# Side-chain replacements in a minibinder against a RelE/ParE toxin

A methionine at the very tip of the chain marked one end of the binding site on this target, a bacterial RelE/ParE family toxin from a type II toxin-antitoxin system. From there, the site ran along an isoleucine-rich strand and across two helices.

Target sequence: MPQIIISAKATRDLKNIREYLLQFNAEAAQKAAVTIIEATNQILTHPMIGKPLEDVPEYREIVRPFGSGSYTIRYRVNFDKIIILGIKHSKEKALYTL

Starting binder: DKKLSEKDENKVVDFMFKLFIKILRNSDKGDNEEAIDSLISDVIKFKEKNKDNEKIKKFLDKLIEILKKMKKDGSSPSEVFIKLYKAFMKVIKQ

Predicted complex (target, then binder):
Amino acid sequence: MPQIIISAKATRDLKNIREYLLQFNAEAAQKAAVTIIEATNQILTHPMIGKPLEDVPEYREIVRPFGSGSYTIRYRVNFDKIIILGIKHSKEKALYTL
Amino acid sequence: DKKLSEKDENKVVDFMFKLFIKILRNSDKGDNEEAIDSLISDVIKFKEKNKDNEKIKKFLDKLIEILKKMKKDGSSPSEVFIKLYKAFMKVIKQ
């Protein structure tokens, strides 16, 4: 089973997402948390589930519906390691380009 | 057996989210037993804050039981994540 790690950037992304949603209601923040935890479990159990990035093929992205948009989780698979690199909602600016 | 109230579910989700982040942030450190002990400590503290809520207590006792067994088995952070994820999803989707 691969080791799964969250980067400092992705940790900040989660904190920012939670803080943003809490401004509207706790239910939205709760649903986002569950969506992200579910996606993380899917990545851990199926590391190749995400689409490879065209420019950086060791990076993958998984998309999960949320509200009127979606969350995109970018991760890297390296032998027995999975690194969560970033998390972004579709209505934010695009994930930082590599 | 009965579904948590919305208020109780929010408390559990907030706690579990923080617990999962802690697992993911610390998974590359080398001391699995110490990491699991830290998780058990967090669950016990949250249990004390919710000692009047039998449904939350029952869930947290199950988490402690899982974590103690996983410590004994020498489980990795990824294995801990999956086991806690399964228990979490059962309590919020019942």

The 94-residue binder met this surface mainly through helices 1 and 4. All structures and binding outcomes here were computed, not measured. Each variant was compared with the parent sequence, meaning the best design up to that point. Replacements always refer to the binder.

## N10S, K18R, L24I and Y85R

Asn10 grazed target Gln30, and Lys18 had no steady partner. Leu24 lay against target Ile4, Ile6 and Thr40, with a backbone hydrogen bond to Ile6, while Tyr85 covered target Ile37, Glu38 and Asn41.

Predicted affinity fell sharply. Ile24 lost the backbone bond, Arg85 traded Ile37 for a salt bridge to Glu38, and Arg18 approached the target's own Arg18. Lost packing and charge repulsion may both have contributed.

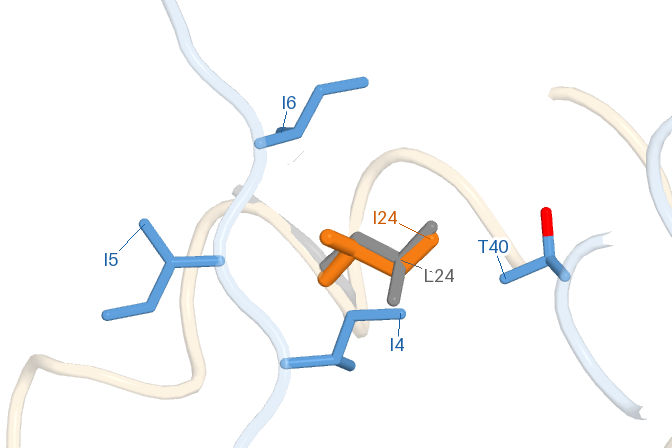
L24I beside target Ile4, Ile5, Ile6 and Thr40, with the old side chain gray, the new one orange and target residues blue. Only one of the repeated predictions is pictured each time, with dashes for its possible hydrogen bonds; a bond that most other predictions lack is treated as absent in the text.

## F17L and E79Q

Phe17 sat among target Leu14, Arg18, Ala33 and Ile37, and Glu79 touched target Met1.

The pair was predicted to strengthen binding and entered the parent sequence. Leu17 and Gln79 kept the same partners, so contacts did not explain the gain. Leucine may have fitted the hydrophobic patch more comfortably, but neither replacement was tried alone.

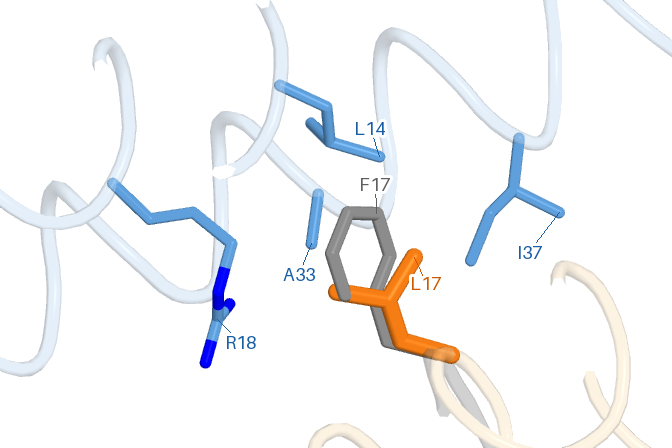
F17L among target Leu14, Arg18, Ala33 and Ile37.

## N10I and S27G

Asn10 rested on target Gln30. Ser27, in the loop after helix 1, hydrogen-bonded to target Gln3 and the backbone of Ile4.

Predicted affinity held about level, and the parent sequence stayed. Ile10 added target Ala26, while Gly27 kept only the Gln3 bond. Either the serine's bond to Ile4 mattered little or gains elsewhere offset its loss.

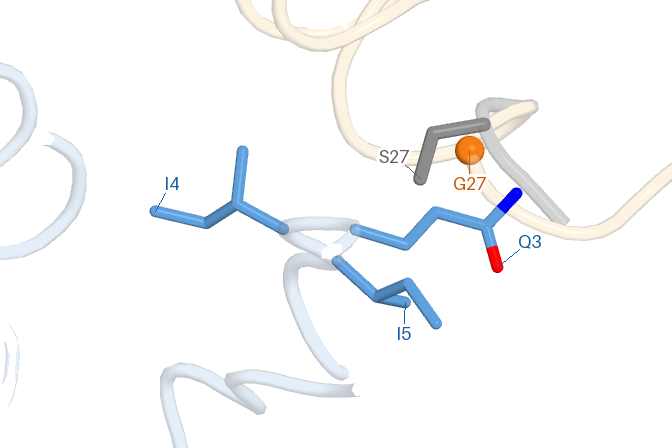
S27G next to target Gln3, Ile4 and Ile5.

## E6Q, L24F, F81L and I92V

Glu6 lay near the like-charged target Glu27, and Leu24 held the target's strand. On helix 4, Phe81 spanned target Thr40, Asn41 and Leu44, and Ile92 met target Val34.

The variant was predicted to weaken binding greatly. Phe24 kept its neighbors but lost the backbone bond, and Leu81 reached only Leu44. These losses probably outweighed any relief from removing the charge at position 6.

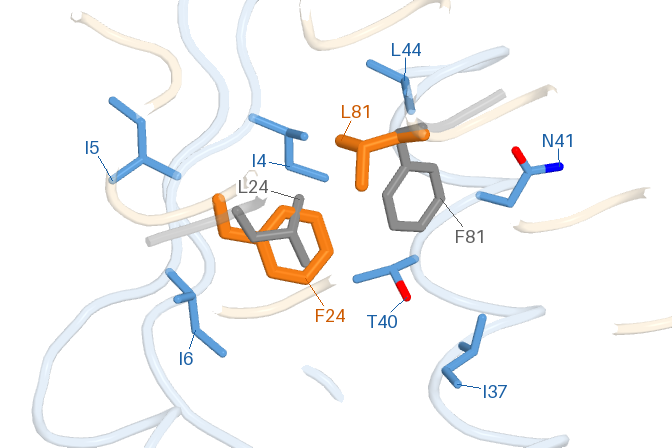
L24F and F81L with target Ile4, Ile6, Thr40, Asn41 and Leu44.

## R25E, S27Q, Q79D and F81M

Arg25 hydrogen-bonded to the backbone of target Ile6 and lay along Ile6 and Ala8. Ser27 bonded to the same strand, Gln79 touched target Met1, and Phe81 rested on the target helix around Asn41.

A steep fall in predicted affinity followed. Gln27 preserved the loop's bonds, but Glu25, unable to donate a side-chain hydrogen bond, lost the one to Ile6. Asp79 hardly reached Met1 and Met81 retained only Leu44, suggesting that both helices had loosened their hold.

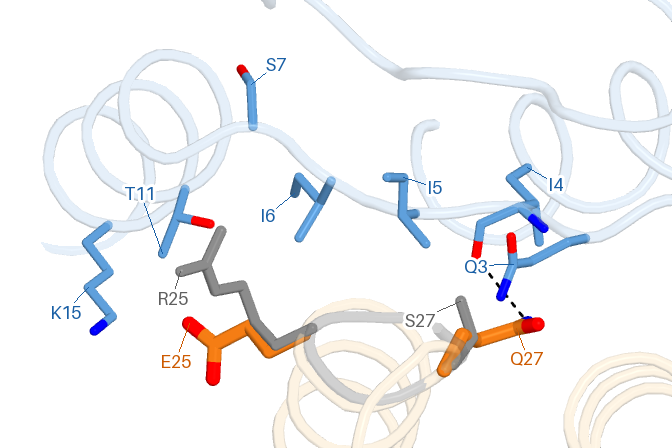
S27Q and R25E along target Gln3, Ile4, Ile5 and Ile6.

## E9K, S27G, M70L and P77M

Ser27 bonded to target Gln3 and Ile4, whereas Glu9, Met70 and Pro77 had no steady target contact in the parent sequence.

Predicted affinity rose, and all four replacements were carried forward. Lys9 only brushed target Gln30, Gly27 skimmed target Gln3 and Ile5, and Leu70 and Met77 stayed off the target. With no clear contact gained, the benefit may have come from the binder's own fold or overall charge.

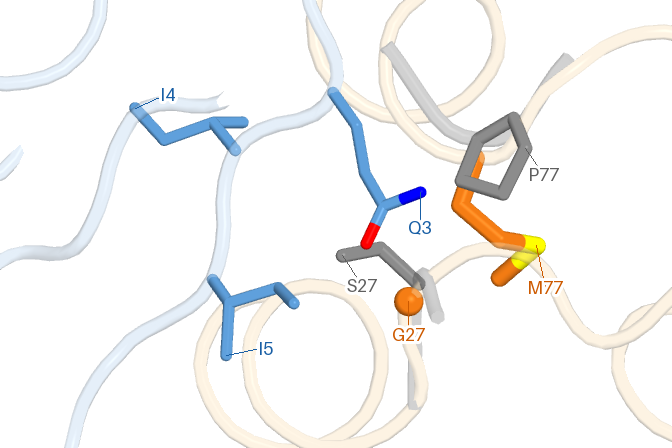
S27G and P77M, shown with target Gln3, Ile4 and Ile5.

## I21Q, L24Y, R25W and K93Y

Ile21 leaned on target Leu14, Leu24 and Arg25 both bonded to target Ile6, and Lys93 formed a salt bridge with target Glu38.

This set was predicted to weaken binding severely. Tyr24 touched the strand without the backbone bond, Trp25 had no steady partner, and Gln21 largely withdrew from Leu14. Tyr93 still hydrogen-bonded to Glu38. The bulky rings seemed a poor substitute for precise bonding to the strand.

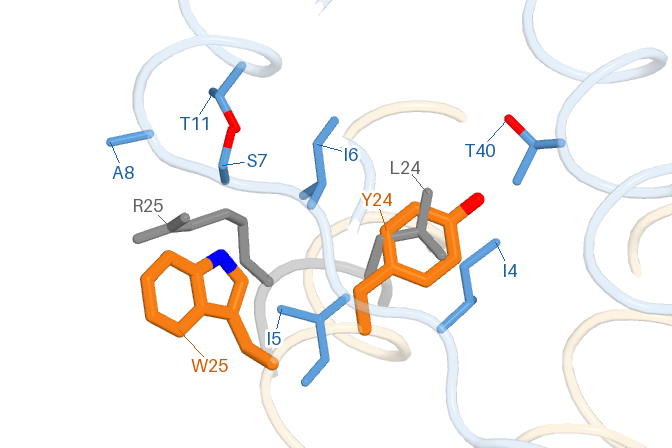
L24Y and R25W near target Ile4, Ile6, Ala8 and Thr40.

## N10I and F88V

Asn10 hovered at target Ala26, Glu27 and Gln30, while Phe88 pressed against target Val34 and Ile37.

Predicted affinity hardly moved, leaving the parent sequence in place. Ile10 settled more firmly on its neighbors, and the smaller Val88 no longer reached the target. The ring at 88 appeared dispensable, unless Ile10 compensated.

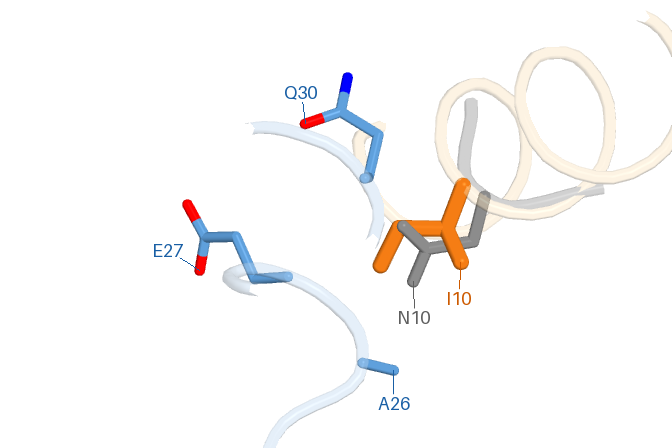
N10I facing target Ala26, Glu27 and Gln30.

## K9R, N10D, S78A and F88W

Lys9 and Asn10 lightly touched the region around target Gln30, and Phe88 met target Val34 and Ile37. Ser78 nestled between target Met1 and Leu44, hydrogen-bonding to the backbone of Pro2 and Ile4.

Predicted affinity dropped far below that of the parent sequence. Trp88 kept its partners, and Arg9 and Asp10 remained marginal. Ala78 lost its hydrogen bonds and Arg25 lost its bond too, making the missing hydroxyl a plausible cause.

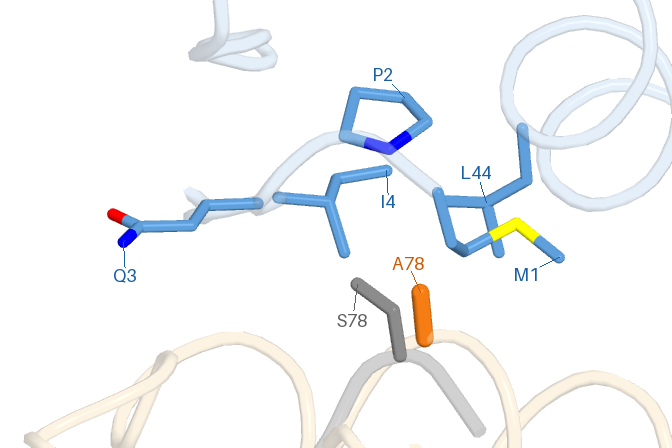
S78A beside target Met1, Pro2, Ile4 and Leu44.

## E6K and K49E

Glu6 faced the negative charge of target Glu27, and Lys49, on helix 2, made no steady target contact.

The variant was predicted to leave binding essentially unchanged and was not kept. Lys6 turned the repulsion into a salt bridge, while Glu49 stayed clear. An ion pair at the rim, screened by water, was probably worth little.

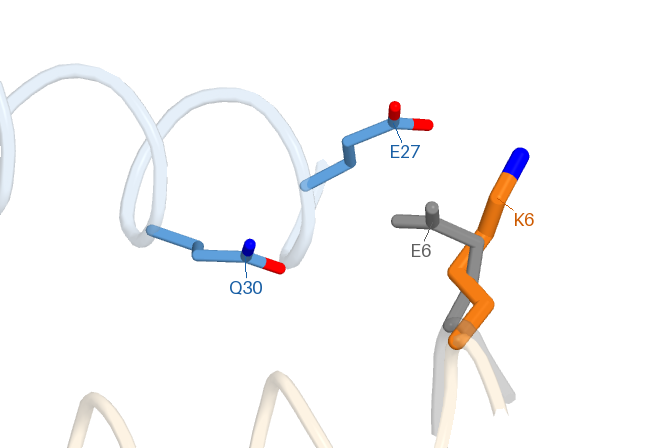
E6K near target Glu27 and Gln30.

## L17S, D28N, S78I and I82T

Leu17 contacted target Leu14 and Ile37, and Asp28 grazed target Gln3. Ser78 bonded to the target's backbone, and binder Ile82 lay against target Met1 and Leu44.

The predicted loss of affinity was large. Asn28 gained target Ile5, but the polar Ser17 and Thr82 kept only faint contacts. Ile78 touched target Pro2 and Ile4 without bonding to them, again suggesting a need for the hydroxyl.

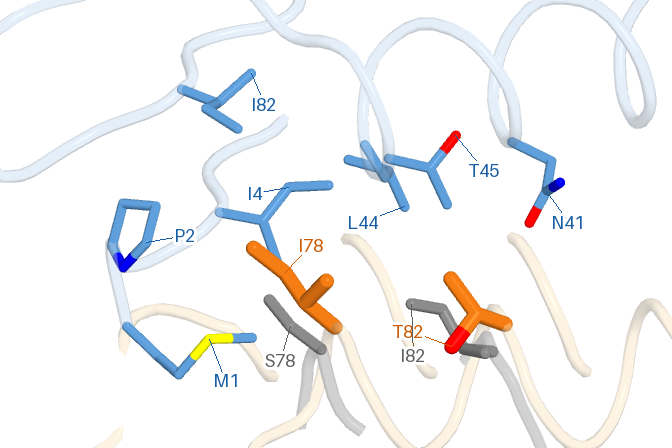
S78I and I82T with target Met1, Pro2, Ile4, Asn41 and Leu44.

## F20L, D28Y, F81H and Y85N

Phe20 touched target Ile37, and Asp28 skirted target Gln3. Phe81 and Tyr85 together covered target Ile37, Glu38, Thr40 and Asn41.

These replacements were predicted to weaken binding markedly. Leu20 and Tyr28 changed little in contact. His81 hydrogen-bonded to Thr40 but left Asn41, and Asn85 reached only Ile37. Smaller polar groups apparently could not replace the broad aromatic cover.

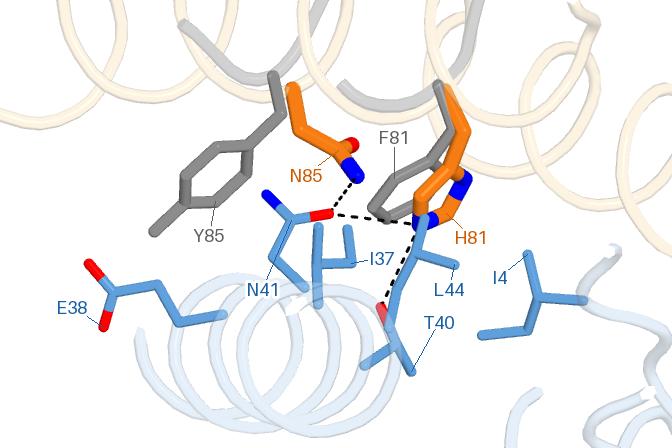
F81H and Y85N over target Ile37, Glu38, Thr40 and Asn41.

## K9T, L24A, I82V and Y85A

Lys9 brushed target Gln30, and Leu24 bridged the target's strand and Thr40. Binder Ile82 met target Met1 and Leu44, while Tyr85 spanned target Ile37, Glu38 and Asn41.

Predicted affinity fell. Thr9 and Val82 made close contacts, and Ala24 preserved the backbone bond. However, Ala24 no longer reached Thr40 and Ala85 scarcely met the target, so reduced burial was a likely cost.

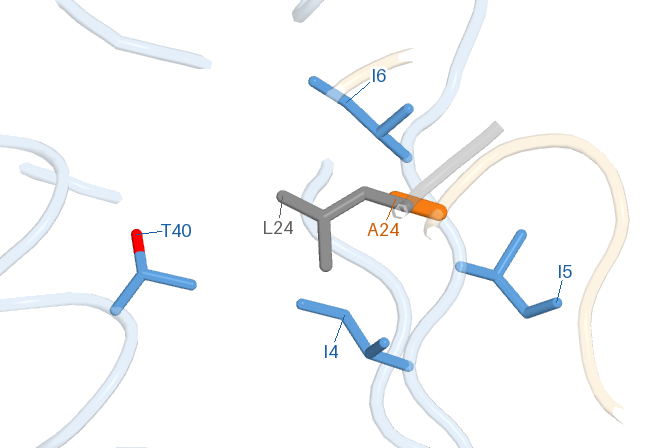
L24A beside target Ile4, Ile5, Ile6 and Thr40.

## L17M, L24F, R25K and D28L

Leu17 sat on target Leu14 and Ile37, Leu24 and Arg25 gripped target Ile6, and Asp28 just reached target Gln3.

The combination was predicted to weaken binding. Met17 added target Ala33, and Leu28 left the interface. Phe24 again lacked the backbone bond, and Lys25 shifted to target Thr11. Keeping the positive charge was apparently not enough to preserve arginine's role.

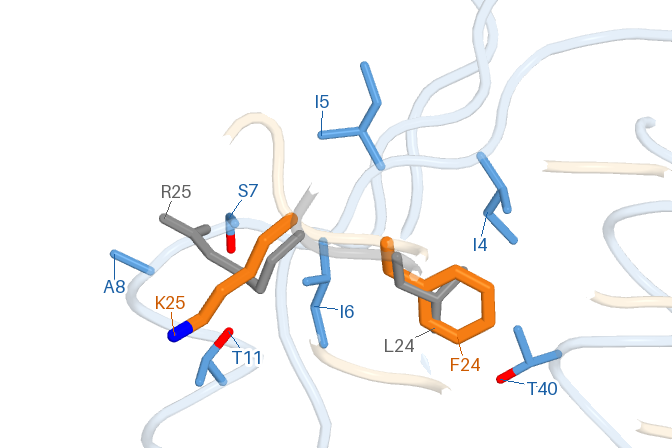
L24F and R25K near target Ile4, Ile6, Thr11 and Thr40.

## E6D, V13A, L24E and G27S

Glu6 neighbored target Glu27, Val13 touched target Gln30 and Val34, and Gly27 skimmed the target's strand. Leu24 lay among target Ile4, Ile6 and Thr40.

Predicted affinity fell a long way. Asp6 had no steady partner, Ala13 lost Val34, and Ser27 leaned on target Gln3. Glu24 kept the backbone bond but left Ile4 and Thr40, probably because a carboxylate is costly to bury among hydrophobic side chains.

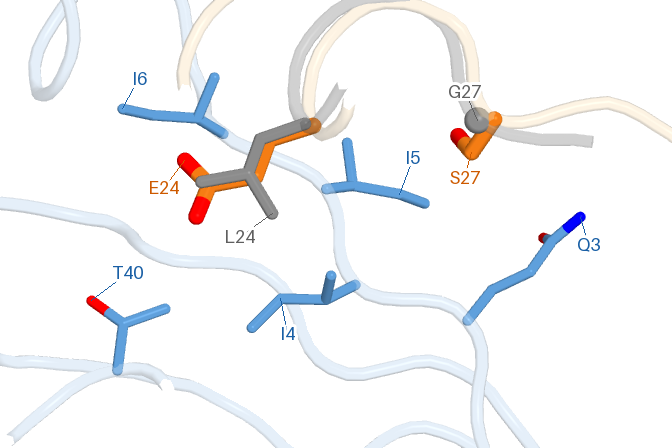
L24E and G27S along target Gln3, Ile4, Ile6 and Thr40.

## K9Y, V13A, R25F and Y85H

Lys9 and Val13 sat by target Gln30, Arg25 bonded to target Ile6, and Tyr85 lay across the target helix at Glu38.

Binding was predicted to weaken greatly, and the binder adopted a different pose. Phe25 now met target residues including Leu14, Ile36 and Ile87, while His85 moved to target Leu21, Ala26 and Ala29. Changing contacts on both helices at once may have left the original orientation too little support.

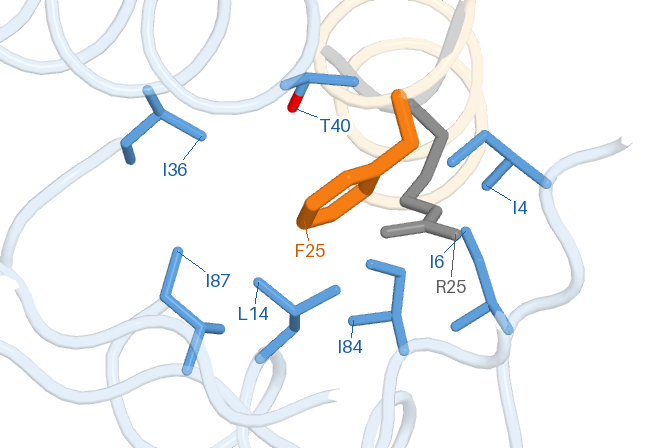
R25F, with the old binder laid onto the new pose, among target Ile6, Leu14, Ile36, Thr40, Ile84 and Ile87.

## D14L and R25K

Asp14 formed a salt bridge with target Arg18, and Arg25 engaged target Ile6 and Ala8.

Predicted affinity declined. Leu14 of the binder touched target Arg18 and Leu22 but could not pair charges. Lys25 lost the hydrogen bond to Ile6 and approached the like-charged target Lys15. Either lost polar interaction could have accounted for the fall.

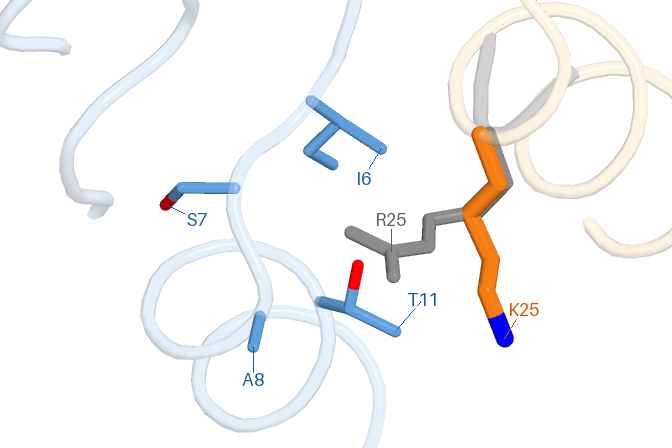
R25K near target Ile6, Ser7, Ala8 and Thr11.

## L4M, E6K, R25Q and F81L

Leu4 had no steady target contact, and Glu6 faced target Glu27. Arg25 bonded to target Ile6, and Phe81 rested on target Thr40 and Asn41.

The result was a large fall in predicted affinity. Met4 stayed clear and Lys6 paired with Glu27, but Gln25 and Leu81 made only glancing contacts. Since E6K had appeared in a neutral variant, positions 25 and 81 were the likelier causes.

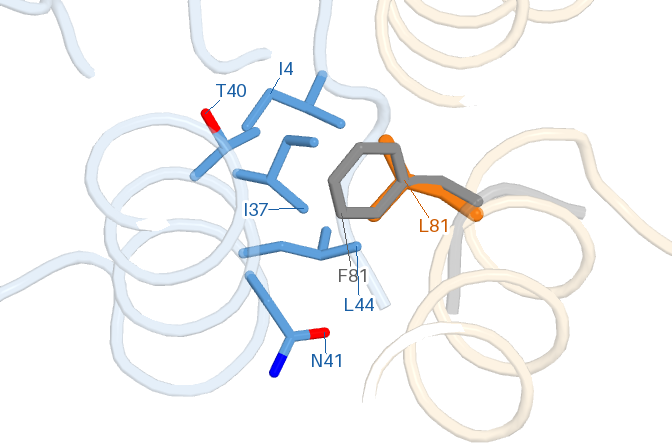
F81L with target Ile4, Ile37, Thr40, Asn41 and Leu44.

## N10I and E48N

Asn10 lightly touched target Ala26, Glu27 and Gln30, and Glu48 had no steady target partner.

Predicted affinity stayed about the same, so the parent sequence was retained. Ile10 rested on Ala26, and Asn48 remained off the interface. As with earlier N10I variants, extra hydrophobic contact at this edge seemed to add little.

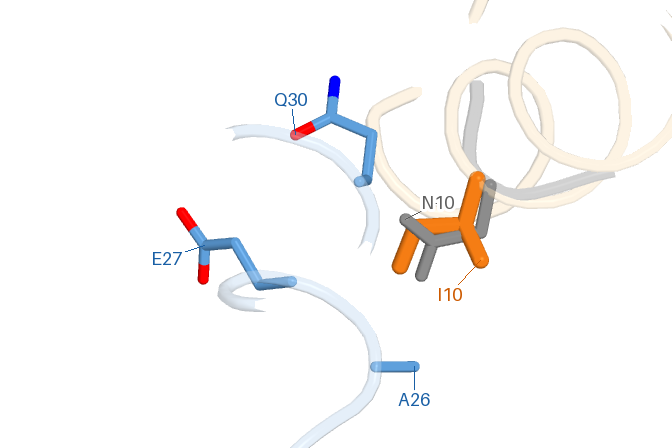
N10I alongside target Ala26, Glu27 and Gln30.

## What the predictions favored

The best design carried F17L and E79Q together with E9K, S27G, M70L and P77M. It was predicted to bind more strongly than the starting binder, with a confidently modelled interface.

Final binder: DKKLSEKDKNKVVDFMLKLFIKILRNGDKGDNEEAIDSLISDVIKFKEKNKDNEKIKKFLDKLIEILKKLKKDGSSMSQVFIKLYKAFMKVIKQ

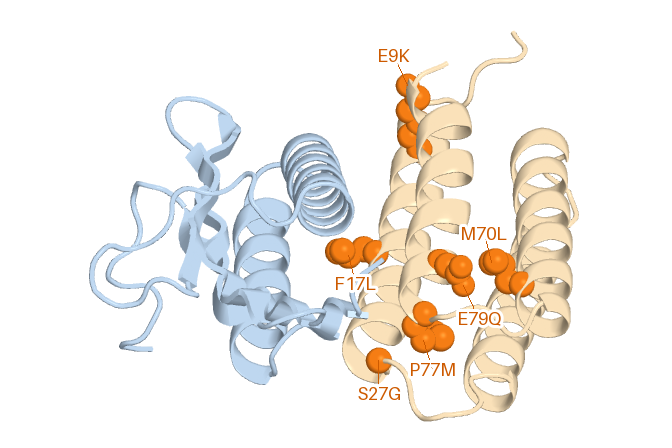
The final complex, with the target pale blue, the binder pale orange and side chains that differ from the start as orange spheres.

Because replacements came in groups, each preference remains an inference. At the target's N-terminal strand, the predictions favored a binder with Leu24 for hydrophobic fit and backbone pairing, Arg25 for hydrogen bonding to target Ile6, and a small hydroxyl at Ser78 for the backbone of target Pro2 and Ile4.

On the target's helices, they favored aromatic Phe81 and Tyr85 over the stretch from Ile37 to Asn41, hydrophobic side chains at binder positions 13, 17, 21 and 82, and Asp14 opposite target Arg18. Binder positions 6, 10, 27 and 88 appeared more tolerant.

The changes to avoid were rings, charge or a different aliphatic shape at 24, loss of the arginine at 25 or the hydroxyl at 78, and smaller or more polar side chains at 81 and 85. Every variant that altered one of those positions lowered predicted affinity, while added contacts at the rim brought no clear predicted gain.